Engineer: The target is the flagellar protein FliJ from Gammaproteobacteria: MANVKQLTIVLDMAQKKEQDALKVFSQAQQQLNQLKEQMESLVQYKQDYLAQMKPENIHQVSADKLIRLQGFLAQIDQSIFQQRDVIAKASLAVDARREAWAKAKQYADSIVFLIDKQNKEAFLKEDKHQQKMADEFAMMSHHRKRQR

The starting minibinder is: MSSKNGKVLTFKEILKLADYFEKQQRKNVKIALEFAKKSGGRISKKELLDHVLEKISALNEILIYILIYQKNYKGAEKIIKRNNKFVKEVKKLA

Backbone model:
Amino acid sequence: MANVKQLTIVLDMAQKKEQDALKVFSQAQQQLNQLKEQMESLVQYKQDYLAQMKPENIHQVSADKLIRLQGFLAQIDQSIFQQRDVIAKASLAVDARREAWAKAKQYADSIVFLIDKQNKEAFLKEDKHQQKMADEFAMMSHHRKRQR
Amino acid sequence: MSSKNGKVLTFKEILKLADYFEKQQRKNVKIALEFAKKSGGRISKKELLDHVLEKISALNEILIYILIYQKNYKGAEKIIKRNNKFVKEVKKLA
Repeated sequence: MANVKQLTIVLDMAQKKEQDALKVFSQAQQQLNQLKEQMESLVQYKQDYLAQMKPENIHQVSADKLIRLQGFLAQIDQSIFQQRDVIAKASLAVDARREAWAKAKQYADSIVFLIDKQNKEAFLKEDKHQQKMADEFAMMSHHRKRQR
Repeated sequence: MSSKNGKVLTFKEILKLADYFEKQQRKNVKIALEFAKKSGGRISKKELLDHVLEKISALNEILIYILIYQKNYKGAEKIIKRNNKFVKEVKKLA
């Protein structure tokens, strides 16, 4: 009984730490998703800009416009390269926080298992005791009838 | 505006643009390789170089279309061959 009470206090602390780790992991995942959305917007913006230069409207474009187009696309590519690096670092951070949460969850689950094991052992011990008392009563009743 | 040639790029100007685009993309290849190296393997060289190749191919497609519109099919073929050669060179770096 003292061990189960102590384990319950430990479980409460473990579950708090698991909840905090889950919150930190969820926040990191949300930040990663925002960074990915920003990159998708940059790629789409590049594609939309390139689409303006399709055959129907391009045959009279000036050299200056093409030079500016190259420069603008180069700026977009630099932003994509930098965003890719930021996303890669954020992805590593998400993985680390997921691992920390998984360890906290595993620890909390192990405390639940120990509590369940001790409760089951106590139940089986009581059940075995009750069966022993019922057997002894049956023997006493049988013995008493015979003396009659 | 009376002449359809008033703002039309000559083949010589188109070749100068192709040279300029290729020069700029060689700079971008160096930048992409530096990003991949600094990442310690977190960022794929192939992924970054594909962005460079997409850009040069799109720019060269514009030049090819202009040459086809001008019925300069031999000029268009020259730009196609230049683009294919550059793509092949860059893919070897991935």

Analyst: Every structure and binding outcome here is computed rather than measured.

Engineer: The first round puts tyrosine in place of Glu47 in the binder's second helix, where it forms a salt bridge with target Arg84. What happens?

Analyst: Predicted binding is far weaker, and the starting design stays. No reliable pose emerges, so the lost charge pair is only a possible cause.

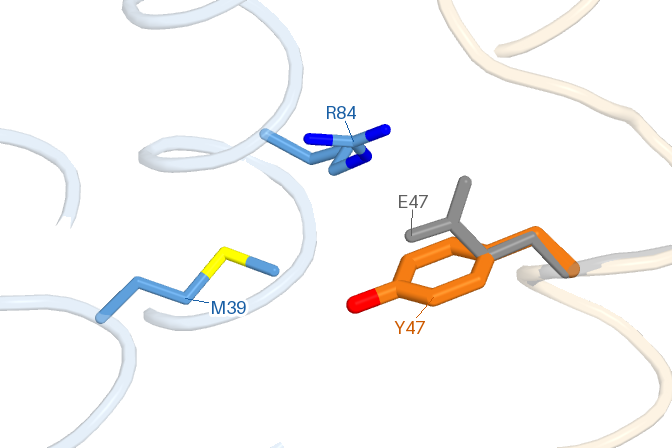
Tyrosine in place of Glu47, overlaid on the earlier pose near Met39 and Arg84, with the old side chain gray, the new orange and target residues blue. Each close-up shows one of several predicted models, with close polar atoms joined by dashes; some don't hold up in repeat predictions, and the text doesn't count them.

Engineer: What about lysine in place of Arg42, a loop residue resting against target Ala88 and Leu92?

Analyst: That is predicted to boost binding greatly and becomes the incumbent. Lysine keeps the positive charge and the Leu92 contact, while binder His51 reaches target Val43. These small shifts don't explain the gain.

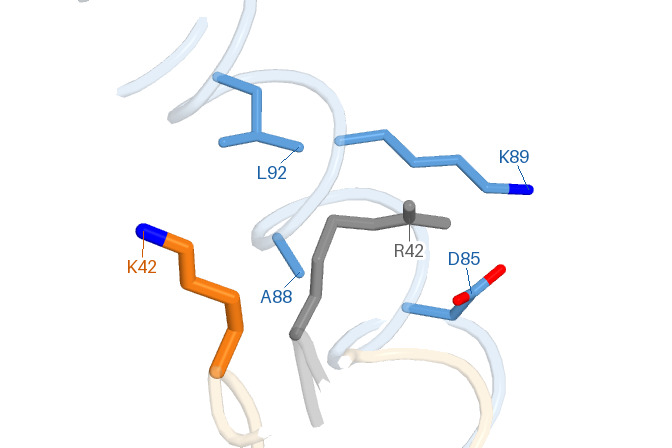
Lysine in place of Arg42, with target Asp85, Ala88, Lys89 and Leu92.

Engineer: Next is tyrosine in place of Phe35, which lies in the first helix against target Phe81, Gln82 and Asp85.

Analyst: It comes out ahead in the prediction and is kept. The ring holds those contacts, and the added hydroxyl probably helps by hydrogen bonding to target Gln78.

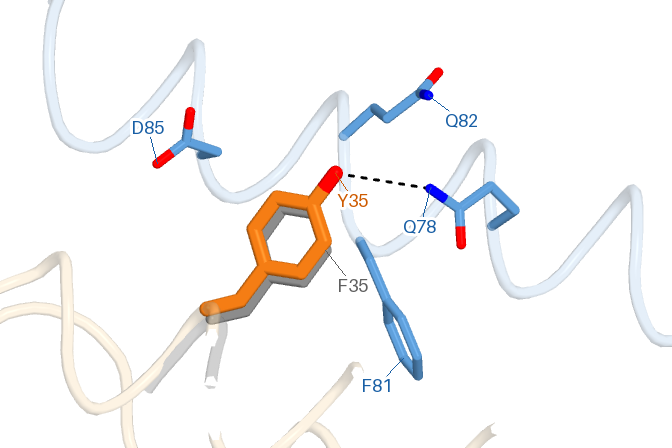
Tyrosine in place of Phe35, with target Gln78, Phe81, Gln82 and Asp85.

Engineer: Now leucine in place of Met1, arginine in place of Lys42, serine in place of Lys55 and glutamate in place of Tyr65. Met1 has no steady contact, and Lys42 meets target Arg84 and Leu92. In the second helix, Lys55 touches target Leu73 and pairs with Asp77, while Tyr65 touches Ile58.

Analyst: The set is predicted to improve binding, and all four carry forward. The restored Arg42 adds a hydrogen bond to target Ser91 and a salt bridge to Asp95. Ser55 hydrogen bonds to target Lys46 and Asp77, and Glu65 pairs with target Lys54. Leu1 stays uninvolved, and Tyr35 loses its hydrogen bond. Better polar pairing may explain the gain, but no single mutation can be credited.

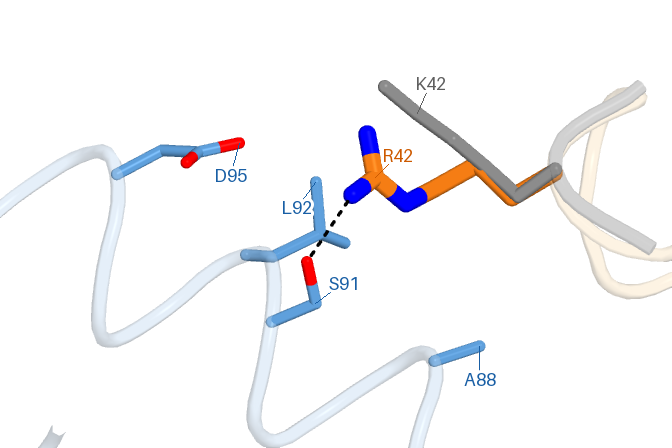
Arginine in place of Lys42, with target Ala88, Ser91, Leu92 and Asp95.

Engineer: Then come threonine in place of Gln24, isoleucine in place of Asn28, tyrosine in place of Val52 and glutamate in place of Ser55. In the first helix, Gln24 touches target Gln70, and Asn28 hydrogen bonds to Gln78 and the Ala74 backbone. Val52 touches target Phe81, and Ser55 links Lys46 and Asp77.

Analyst: Predicted binding is much weaker, so the incumbent stands. Thr24 hydrogen bonds to Gln70, but Ile28 cannot replace asparagine's bonds, and Tyr52 leaves Phe81. Glu55 pairs with Lys46 yet sits near the negative Asp77. Lost bonds and repulsion could both contribute.

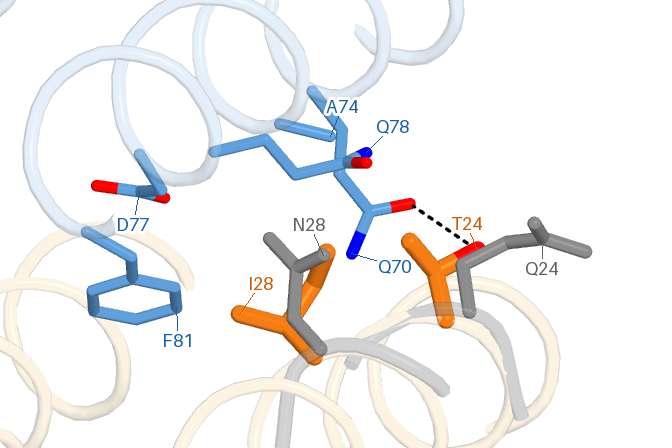
Isoleucine in place of Asn28 and threonine in place of Gln24, with target Gln70, Ala74, Asp77, Gln78 and Phe81.

Engineer: How about phenylalanine in place of Tyr35, tyrosine in place of His51, lysine in place of Ser55 and tyrosine in place of Glu65? On the target, Tyr35 covers Phe81, His51 meets Lys46 and Ile80, Ser55 bonds to Lys46 and Asp77, and Glu65 pairs with Lys54.

Analyst: The predicted effect is strongly negative, and none is kept. Phe35 holds its contacts, Tyr51 touches target Met39, Ile80 and Phe81, and Lys55 pairs with Asp77. However, Tyr65 has no steady partner, and binder Asn28 loses both hydrogen bonds. Three mutations undo earlier accepted ones, which may account for part of the drop.

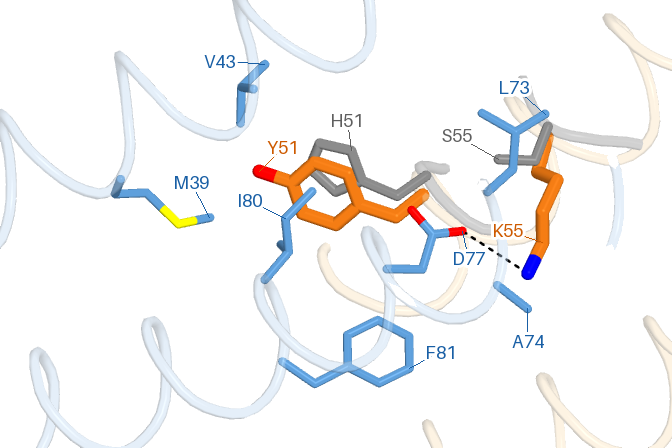
Tyrosine in place of His51 and lysine in place of Ser55, with target residues including Met39, Asp77, Ile80 and Phe81.

Engineer: And isoleucine in place of Lys38? This first-helix lysine pairs with target Asp85 and lies near Lys89.

Analyst: Predicted binding is about the same, so Lys38 stays. Isoleucine makes no lasting contact. Perhaps losing an attraction and a repulsion together evens out.

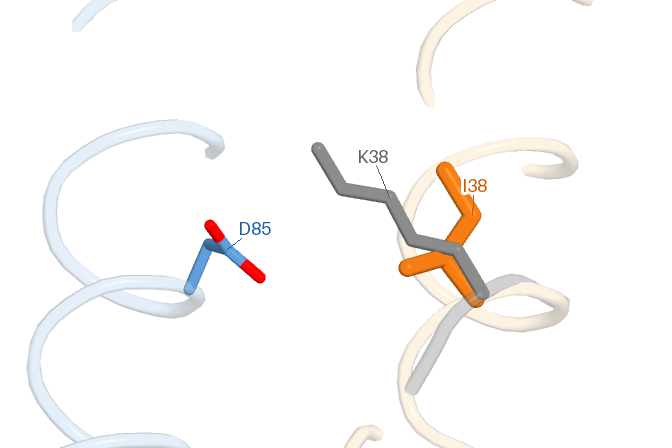
Isoleucine in place of Lys38, with target Asp85.

Engineer: What of valine in place of Leu59, in the second helix against target Leu69, Gln70 and Leu73?

Analyst: It comes out level in the prediction and isn't adopted. The shorter valine retains only Gln70. New contacts elsewhere, such as binder Phe21 with target Ile67, may compensate.

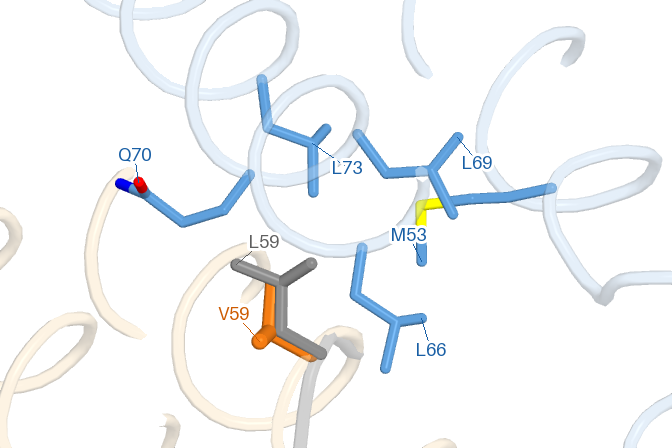
Valine in place of Leu59, with target residues including Leu69, Gln70 and Leu73.

Engineer: Next, lysine in place of His51, which touches target Ile80 and shares a backbone hydrogen bond with Lys46.

Analyst: The predicted effect is neutral, and histidine remains. Lysine preserves both contacts, suggesting that neither needs the ring.

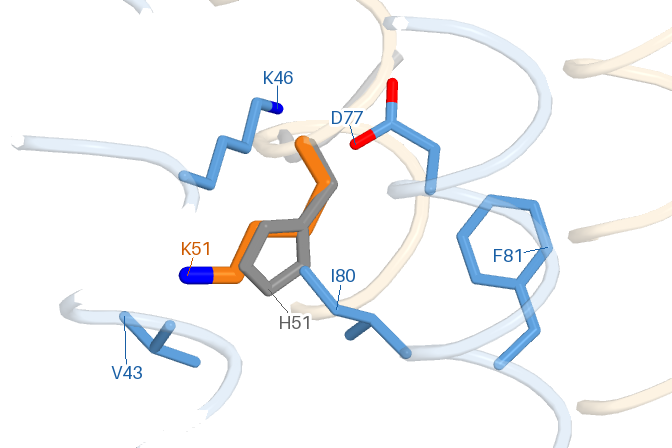
Lysine in place of His51, with target residues including Lys46 and Ile80.

Engineer: Consider valine in place of Phe21, arginine in place of Glu47, proline in place of Val52 and asparagine in place of Glu65. Phe21, in the first helix, rests on target Leu66 and Gln70. The others meet target Arg84, Phe81 and Lys54, respectively.

Analyst: Together they are predicted to impair binding severely and are dropped. The pose shifts, and all four positions lose steady contact. Proline can disrupt a helix, arginine could repel Arg84, and valine has less reach than phenylalanine, but their effects can't be separated.

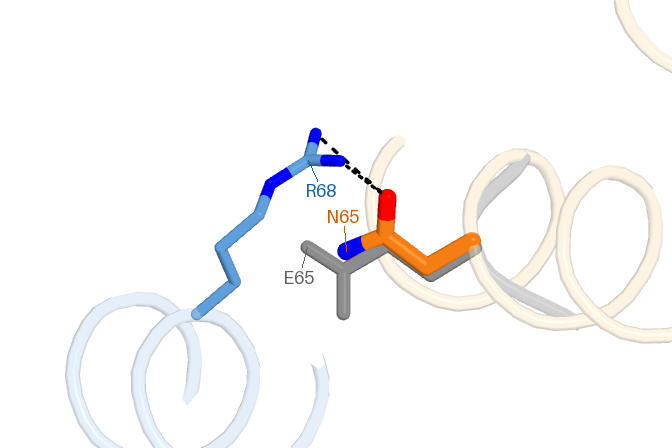
Asparagine in place of Glu65 near target Arg68, with the old binder overlaid on the new pose.

Engineer: Now tryptophan in place of Leu17, phenylalanine in place of Asn28, arginine in place of Ser55 and lysine in place of Ile66. First-helix Leu17 touches target Ala63 and Ile67, and second-helix Ile66 touches Ile58. Asn28 and Ser55 have their hydrogen bonds around target Asp77 and Gln78.

Analyst: This comes out far behind in the prediction, leaving the incumbent in place. Without a dependable pose, crowding by the larger side chains is only a guess.

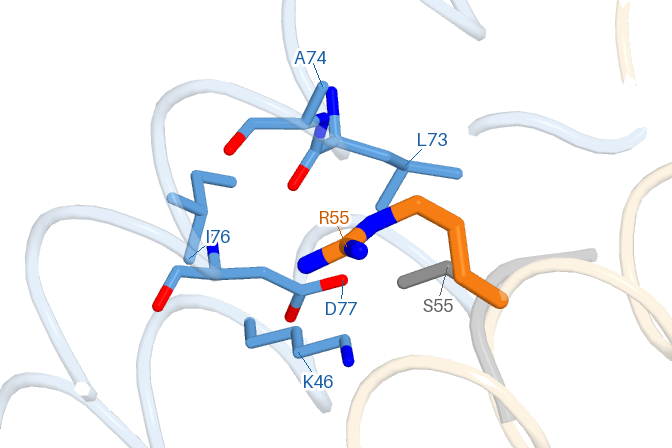
Arginine in place of Ser55, overlaid on the earlier pose, with target residues including Lys46, Leu73 and Asp77.

Engineer: What about arginine in place of Asn5, valine in place of Phe21, tyrosine in place of Glu47 and tryptophan in place of Ser55? Asn5 is a loop residue without a steady partner. Phe21 meets target Leu66 and Gln70, Glu47 meets Arg84, and Ser55 meets Lys46, Leu73 and Asp77.

Analyst: They are predicted to diminish binding sharply and are discarded. The pose moves, Arg5 stays uninvolved, and Val21 only grazes Gln70. Tyr47 touches target Met39 and Arg84, while Trp55 keeps Leu73 and Asp77 but loses Lys46. Both rounds with Val21 shift the pose, hinting that the ring matters, though neither isolates it.

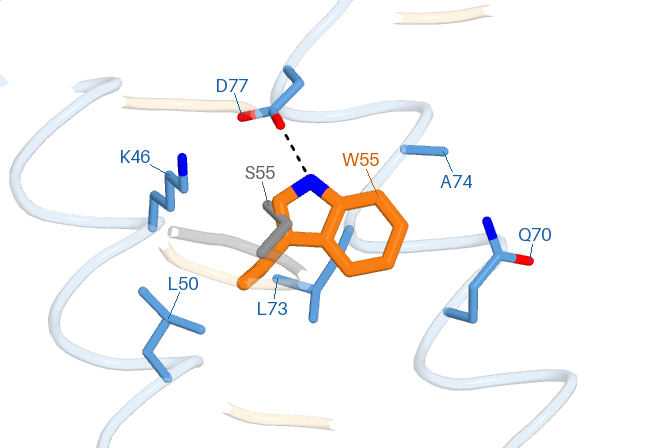
Tryptophan in place of Ser55, with target residues including Lys46, Leu73 and Asp77.

Engineer: And leucine in place of Ile66, which touches target Ile58?

Analyst: Predicted binding hardly changes, so isoleucine stays. Leucine makes the same contact, as might be expected of a similarly sized hydrophobic residue.

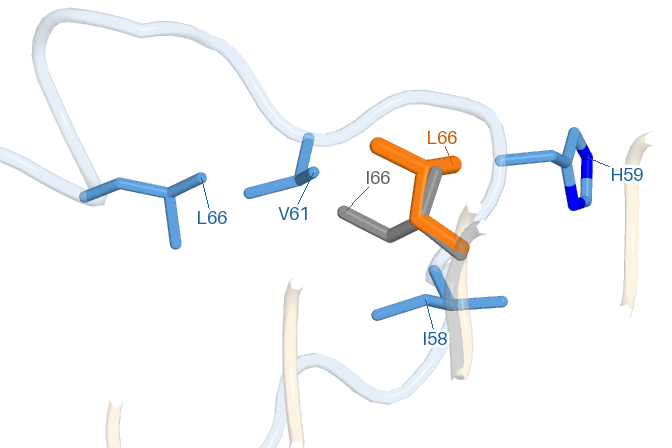
Leucine in place of Ile66, with target Ile58, His59, Val61 and Leu66.

Engineer: How does tyrosine in place of Glu47 fare alone on this incumbent, where glutamate still pairs with target Arg84?

Analyst: It ties in the prediction and isn't kept. The ring lies against target Met39 and Arg84, perhaps offsetting the lost salt bridge. Given the first round's large predicted loss, this mutation's cost seems to depend on the rest of the binder.

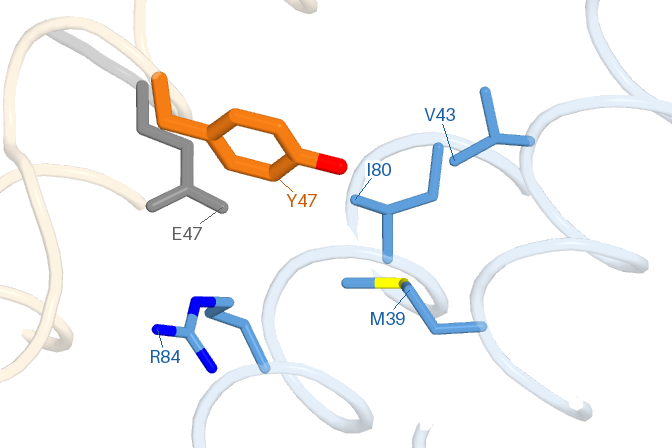
Tyrosine in place of Glu47, with target Met39, Val43, Ile80 and Arg84.

Engineer: Then phenylalanine in place of Leu9, a loop residue touching target Ala63?

Analyst: The predicted effect is negligible, and leucine stays. The ring also reaches target Val61 and Ser62, but binder Leu17 loses its contacts, an apparently even trade.

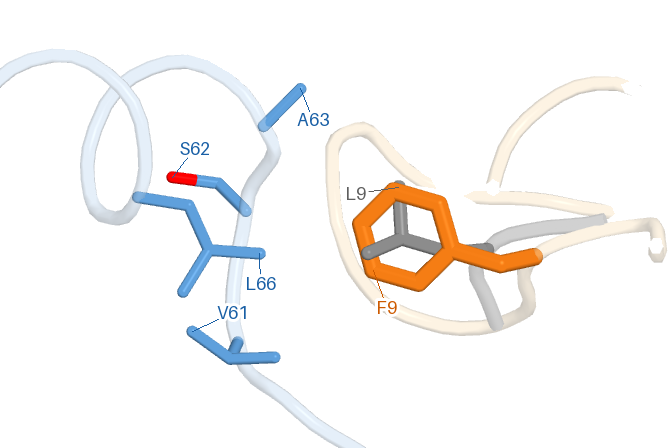
Phenylalanine in place of Leu9, with target Val61, Ser62, Ala63 and Leu66.

Engineer: Which design is best overall?

Analyst: The fourth round's, with Leu1, Tyr35, Ser55 and Glu65 as its net changes. Its predicted binding is far stronger than the start's, with a confidently modelled interface: LSSKNGKVLTFKEILKLADYFEKQQRKNVKIALEYAKKSGGRISKKELLDHVLESISALNEILIEILIYQKNYKGAEKIIKRNNKFVKEVKKLA

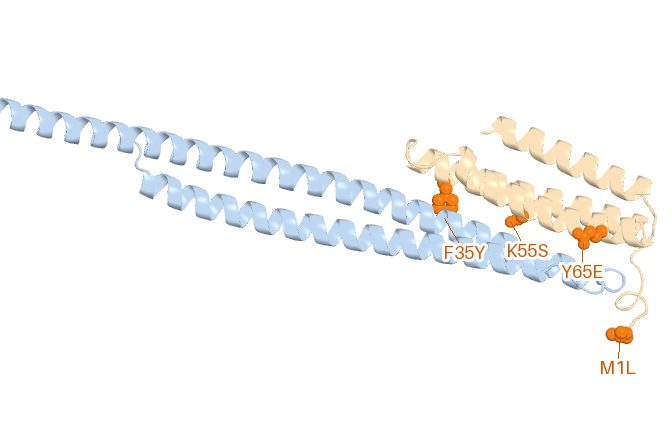
The final complex, with the target pale blue, the binder pale orange and side chains that differ from the start as orange spheres.

Engineer: So what does this target want from a binder?

Analyst: The predictions favor two helices covering its hydrophobic patches. Binder Leu17, Tyr20 and Phe21 cover the region from target Ala63 to Gln70, while Ile31, Tyr35, Leu48 and Val52 surround target Phe81. Among these, only tyrosine at 35 has support from a single mutation.

They also favor matched polar partners: binder Asn28 at target Ala74 and Gln78, a small Ser55 between Lys46 and Asp77, Glu65 opposite Lys54, and a positive residue at 42 near Asp95. Binder positions 9, 38, 51, 59 and 66 tolerate the substitutions tried, while 47 depends on context.

They disfavor combinations that shrink Phe21, make position 28 hydrophobic, put proline in the second helix, or place charge or bulk at 55, although each of those warnings comes from mutations made together.